The binder, a nanobody, covers a surface of a bacterial AlpA family phage regulatory protein made up mainly of a glycine- and proline-rich loop and a helix near the C-terminus. Structures and outcomes alike are computed, so every binding effect is a prediction.

Target sequence: MSKANCIPETGLVRLDRIVGPNGLVPVSKSSWWAGIKTGRFPKPVKLGPRTTAWRIEDIRVLIERGAP

Starting nanobody sequence: DVQLVESGGGLVQAGGSLRVSCAASGRTSSLYSMGWFRQAPGKEREFVAAILLTTDSTYYADSVKGRFTISRDSAKNTVYLQMNSLKPEDTAVYYCAANTRRRFFGIRAAENYAYWGQGTQVTVSS

This is the structural model for those sequences.
Amino acid sequence: MSKANCIPETGLVRLDRIVGPNGLVPVSKSSWWAGIKTGRFPKPVKLGPRTTAWRIEDIRVLIERGAP
Amino acid sequence: DVQLVESGGGLVQAGGSLRVSCAASGRTSSLYSMGWFRQAPGKEREFVAAILLTTDSTYYADSVKGRFTISRDSAKNTVYLQMNSLKPEDTAVYYCAANTRRRFFGIRAAENYAYWGQGTQVTVSS
């Protein structure tokens, strides 16, 4: 059963839905970017010059299996 | 500081339905996720389903997708597992588990869960 604040049906999610007080992944914003740099977290998809998102499937895999 | 109590287990015929519940009490504000694992005799404990308490995002083992639904009542700190189209291979003790923000990495791995209930038996007869 979906709720008003559930993950959108699209395959993309922006940073503020991933990290932060009520985000999908309980890490700081700085830890998130550091983990992307080291390969621990999934790389983003650029939607435009200043617009970055992540595939929800990559976020879900991270949540399910964890990061090394 | 967190206690989990399962209820609702029982005997059901194959093809039937059953709903199990897990009530959380104590210092529940630190919890990130709650979920269900199961263990059949002679087998290892396996992941069944989990729900993130912040976003209500849900996750399922492949063996139960489409048949089981995890949900919660945030007002009561209670998580439910609705089990439909039950099969004899679903027979197991079902354990409620909870994970915290500090110990989160990988919701499918039992070792990442800090709190566990006593288990409730679900038996599916053919």

Numbering is sequential along each chain, with no antibody scheme. Initially, the binder's three variable loops (CDR1–3) meet target loop residues Gly23 to Pro26, while CDR2 and CDR3 also reach helix residues Arg60, Ile63 and Glu64.

## Design 1: positions 101 and 107

If R101M with I107L is tested, it should come out about level with the starting design. In CDR3, Met101 gives up the arginine's contact with target Pro26. Leu107 stops packing against target Glu64 but keeps its Ile63 contact and backbone hydrogen bonds to both, perhaps enough to compensate. The starting design remains the best so far.

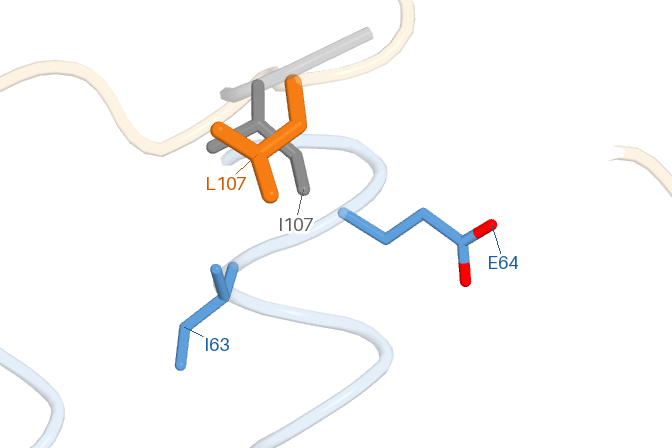
I107L beside target Ile63 and Glu64, with the old side chain gray, the new one orange and target residues blue. Only one of the repeated predictions is pictured each time, with dashes for its possible hydrogen bonds; the text follows the consensus of the predictions, so the two can differ.

## Design 2: CDR1 and CDR2

The Y32F, T54G, T55I, T58I variant is predicted to bind far more weakly than the best design so far, and is dropped. It has no reliable modeled pose. Binder Tyr32 and Thr54 had hydrogen-bonded to the backbone of target Leu24 and Gly23, respectively, so removing their hydroxyls may loosen the hold on this loop.

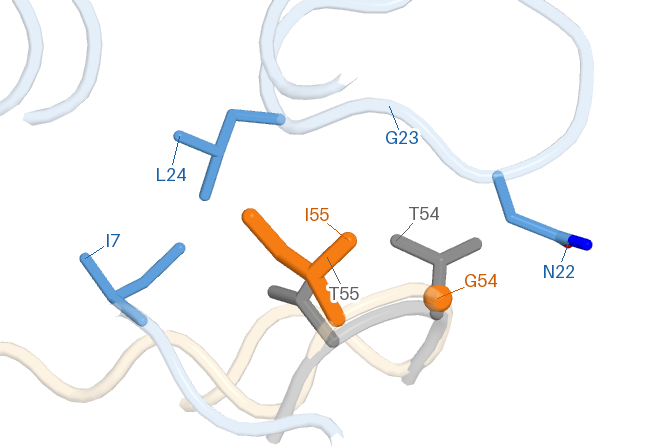
T55I and T54G, overlaid on the earlier pose, near target Asn22, Gly23 and Leu24.

## Design 3: positions 104 and 108

With F104W and R108Y in CDR3, predicted affinity falls sharply, and neither is kept. No dependable pose emerges. Binder Phe104 had rested against target Val25 and Pro26, where tryptophan may be too bulky, and tyrosine cannot reproduce Arg108's salt bridge to target Glu64.

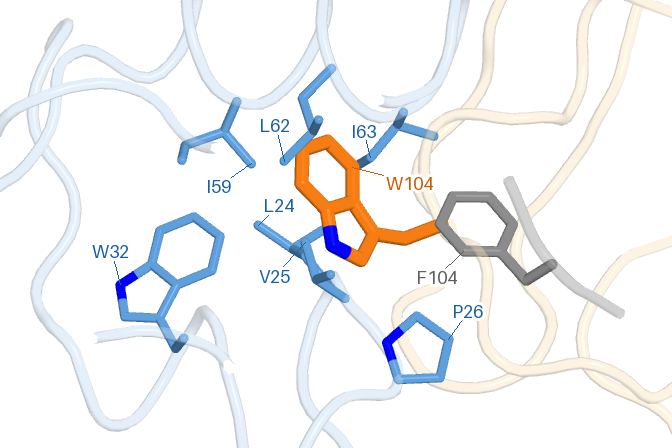
F104W, overlaid on the earlier pose, near target Val25, Pro26 and Ile63.

## Design 4: positions 55 and 59

Tested together, T55D and Y59E should fall far behind the best design so far, which stands. The binding mode is uncertain. These CDR2 positions had packed against target Leu24 and the helix, respectively, so the new carboxylates may sit poorly beside nonpolar Leu24 and Ile63 and acidic Glu64.

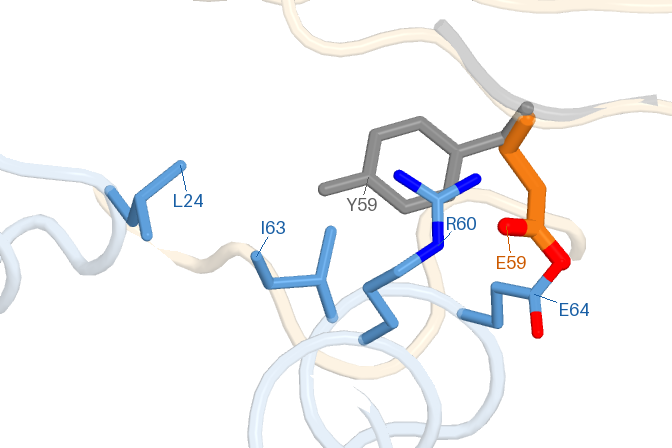
Y59E, overlaid on the earlier pose, near target Arg60, Ile63 and Glu64.

## Design 5: positions 106 and 108

The G106Q, R108N variant is a much weaker predicted binder and is set aside. Its placement is unresolved. Binder Gly106 had only grazed target residues 63–66, possibly leaving little room for glutamine, and Asn108 lacks the charge to pair with target Glu64.

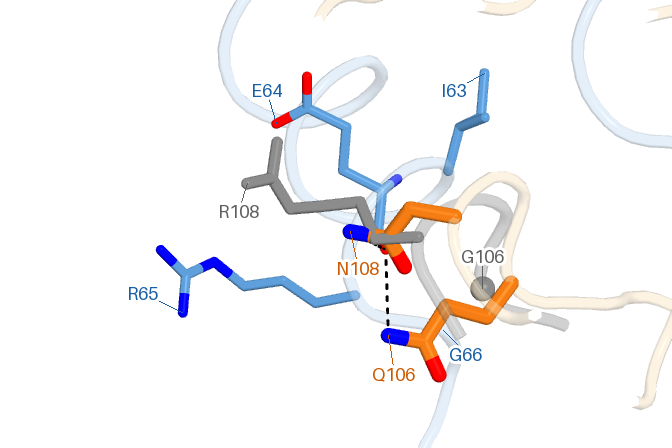
G106Q and R108N near target Ile63, Glu64, Arg65 and Gly66.

## Design 6: positions 105 and 106

When F105Y and G106R enter the binder, predicted affinity falls, and both are discarded. The ring at 105 moves from target Phe41 to Gly66. Arg106 packs against target Arg65 and gains a backbone hydrogen bond to Ile63, but binder Arg108 loses its own to Glu64. That shift, and the neighboring positive charges, may outweigh the gain.

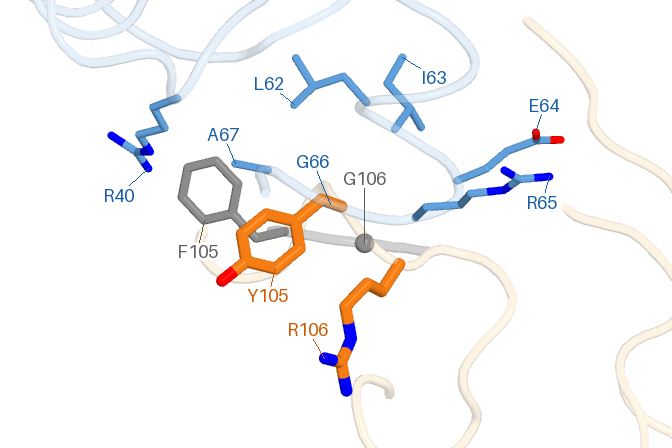
F105Y and G106R near target Ile63, Arg65 and Gly66.

## Design 7: positions 32 and 105

If Y32I with F105Q is tested, it should trail the best design so far, which is unchanged. The pose cannot be trusted, but the likely costs are two aromatic rings, which lay against target Pro26 and Phe41, and binder Tyr32's hydrogen bond to target Leu24.

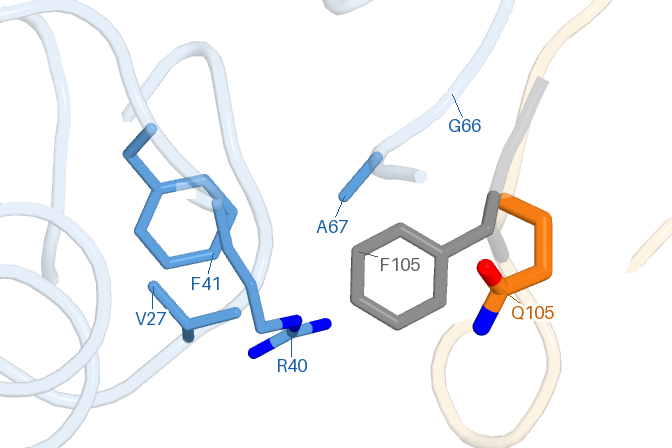
F105Q near target Val27, Arg40 and Phe41.

## Design 8: positions 104 and 108

The F104D, R108K variant is a stronger predicted binder and becomes the best design so far. Lys108 preserves the salt bridge and backbone hydrogen bond to target Glu64. Asp104 leaves target Val25 and Pro26, while binder Phe105 gains contacts with Pro26 and Ile63. Removing one ring may let its neighbor settle into this hydrophobic patch, though neither replacement is tested alone.

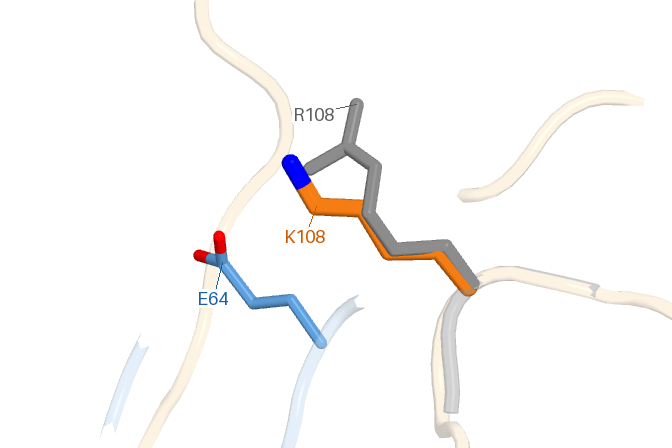
R108K beside target Glu64.

## Design 9: positions 105 and 107

Introducing F105K and I107T lowers predicted affinity steeply, so neither is retained. No credible pose results. Binder Phe105 had bridged the target's loop and helix, touching Val25, Pro26, Leu62 and Ile63, while Ile107 lay against Ile63 and Glu64. Charged or polar side chains probably suit this largely nonpolar surface poorly.

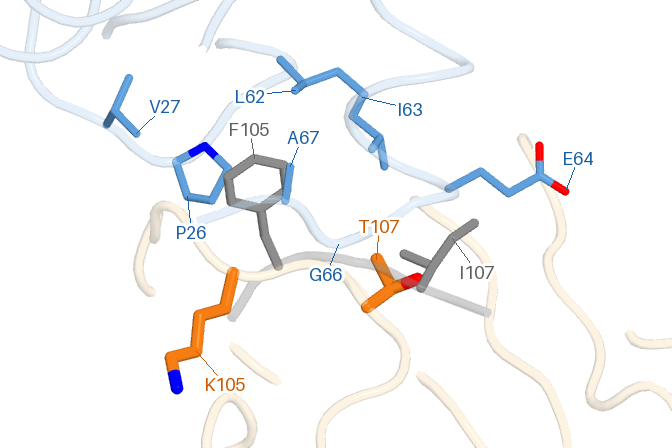
F105K and I107T near target Pro26, Leu62, Ile63 and Glu64.

## Design 10: CDR2 and CDR3

Combined, L52V, T54D, F105Y and I107V should finish far behind the best design so far, which stays. Without a reliable pose, the cause is unclear. Valine shortens binder Leu52, which touched target Leu24 and Ile63, Asp54 brings charge near the target's Gly23 backbone, and Tyr105 may bury a hydroxyl among nonpolar groups.

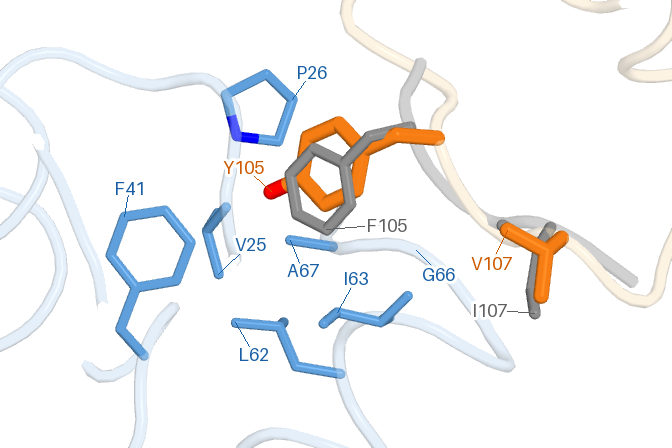
F105Y and I107V near target Val25, Pro26, Leu62 and Ile63.

## Design 11: positions 54, 100, 107 and 109

The T54N, T100L, I107V, A109R variant is predicted to bind more strongly and becomes the best design so far. Asn54 keeps the hydrogen bond to target Gly23, and Val107 keeps its backbone bonds to Ile63 and Glu64, although both lose some packing. Leu100 has no lasting target contact, and Arg109 merely brushes target Arg65. These contacts do not explain the gain.

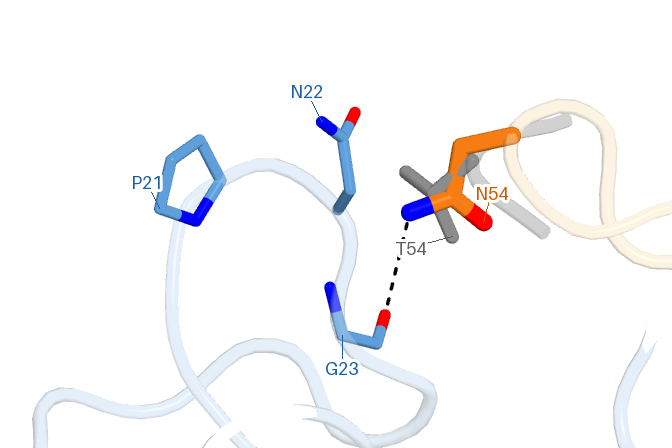
T54N near target Pro21, Asn22 and Gly23.

## Design 12: positions 55 and 59

With T55Q and Y59F in CDR2, predicted affinity rises, giving a new best design so far. Gln55 still packs against target Leu24 and adds hydrogen bonds to the Asn22 and Gly23 backbone, while Phe59 keeps the tyrosine's helix contacts. Binder Arg101 gains contacts with target Gly23 and Pro26, although Asn54 loses its Gly23 bond and Leu52 its Leu24 contact. The added loop bonding plausibly helps, even as binder Arg103 approaches like-charged target Arg40.

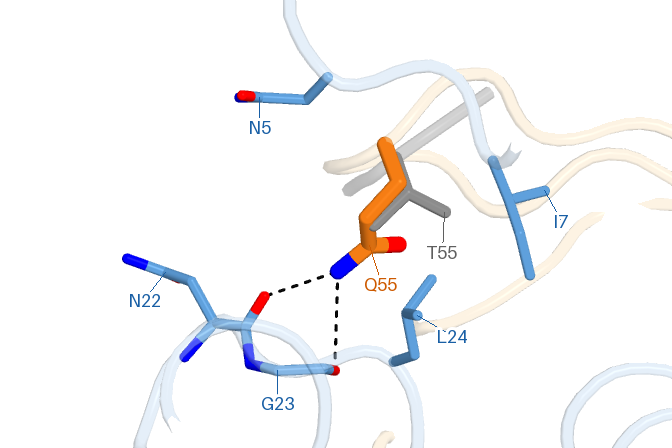
T55Q near target Asn22, Gly23 and Leu24.

## Design 13: all three CDRs

If Y32Q, D56L, R103K and K108L are tested together, they should land far behind the best design so far; none is kept. Gln32 loses the hydrogen bond to target Leu24, Lys103 the one to Ser31, and Leu108 the salt bridge to Glu64, any of which could contribute. Position 56 has little target contact before or after.

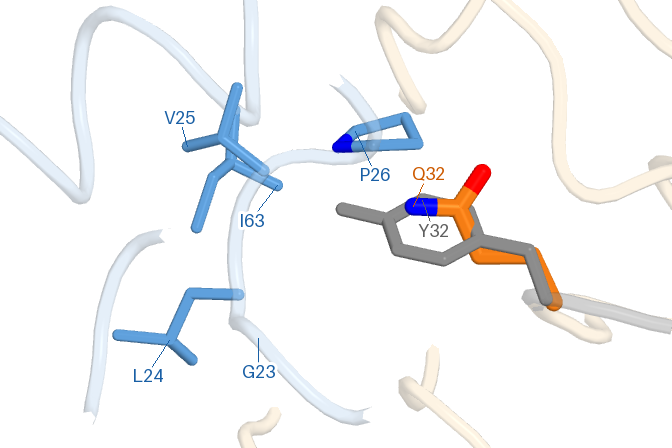
Y32Q near target Leu24, Val25 and Pro26.

## Design 14: positions 52, 56, 101 and 109

The L52W, D56E, R101F, R109D variant is a far weaker predicted binder and is rejected. Its pose is undetermined. Binder Arg101 had hydrogen-bonded to the backbone of target Gly20, Pro21 and Gly23, which phenylalanine's ring cannot do. Trp52 may also crowd target Ile63, while positions 56 and 109 were peripheral.

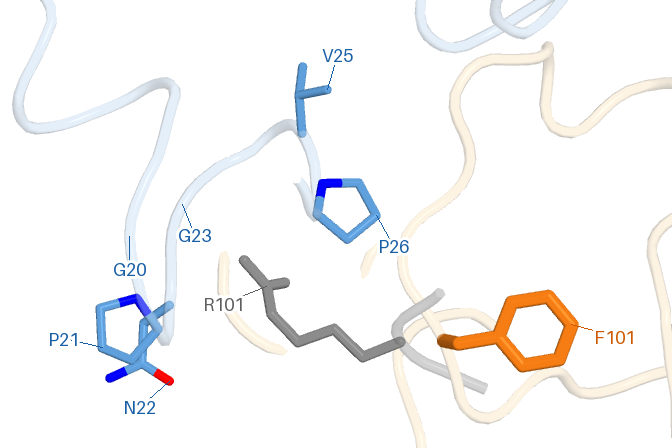
R101F, overlaid on the earlier pose, near target Gly20, Pro21 and Gly23.

## Design 15: positions 55 and 102

When Q55V and R102F are introduced, predicted affinity falls, and the best design so far stands. Val55 touches target Asn22 but lacks glutamine's hydrogen bonds, and Phe102 loses a marginal contact with Pro26. Binder Arg101 also loses its bonds to the target loop, suggesting that the two positions cooperate. Binder Asn54 regains its Gly23 bond, apparently without making up the difference.

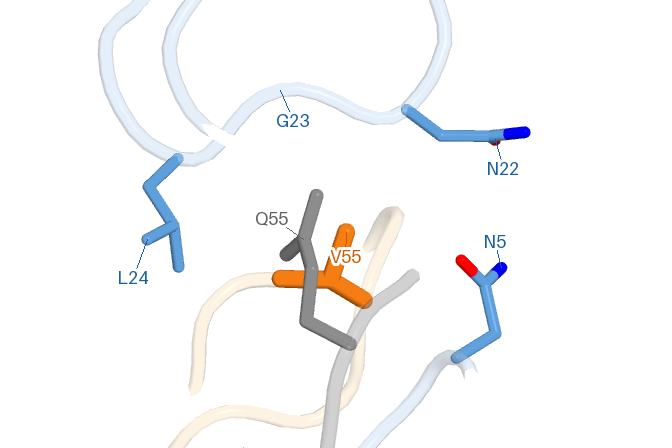
Q55V near target Asn22, Gly23 and Leu24.

## Design 16: positions 55, 59, 101 and 106

Tested together, Q55N, F59Y, R101T and G106Y should come out far behind the best design so far, and are not adopted. The shorter Asn55 bonds to target Asn22 but misses Gly23 and Leu24, and Thr101 loses arginine's loop hydrogen bonds. Tyr59 keeps the helix contacts. Tyr106 packs against target Arg65 and Gly66, but binder Phe105 loses Gly66 and Leu52 loses Ile63. A weaker grip on the loop is a plausible cause.

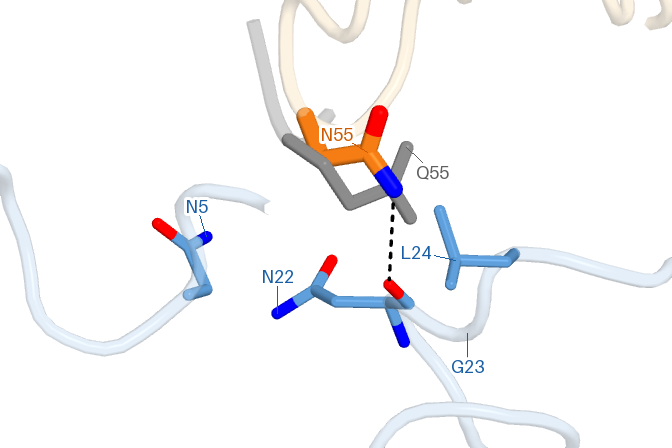
Q55N near target Asn22, Gly23 and Leu24.

## The final design and the target's preferences

Design 12 is the best overall, carrying T54N, T55Q, Y59F, T100L, F104D, I107V, R108K and A109R. It is predicted to bind far better than the starting design, with a confidently modeled interface.

Final sequence: DVQLVESGGGLVQAGGSLRVSCAASGRTSSLYSMGWFRQAPGKEREFVAAILLNQDSTFYADSVKGRFTISRDSAKNTVYLQMNSLKPEDTAVYYCAANLRRRDFGVKRAENYAYWGQGTQVTVSS

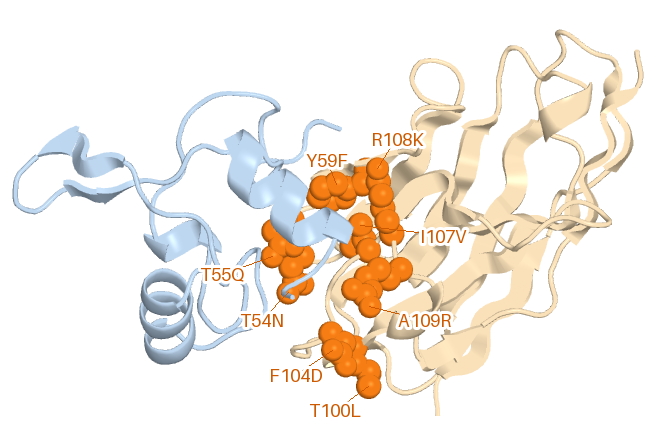
The final complex, with the target pale blue, the binder pale orange and side chains that differ from the start as orange spheres.

Because replacements always come in groups, preferences at single positions are inferences. Along the target loop from Gly20 to Leu24, the predictions favor hydrogen-bond donors long enough to reach the backbone: binder Tyr32, Gln55 and Arg101. Arg101 appears dispensable at the start, but seems to matter once it bonds to this loop.

Against the target's hydrophobic patch of Val25, Pro26, Leu62 and Ile63, the predictions favor binder Phe105, supported at Ile63 by Leu52 and a medium-sized aliphatic residue at 107. Position 104 needs no ring. Along the helix, they favor an aromatic residue at binder position 59, backbone hydrogen bonds from positions 58, 107 and 108, and a positive side chain at 108 to pair with target Glu64.

The changes to avoid, each seen only in weaker predicted binders, are replacing binder Tyr32, making position 105 more polar, enlarging Gly106, neutralizing position 108, and placing acidic residues at 54, 55 or 59.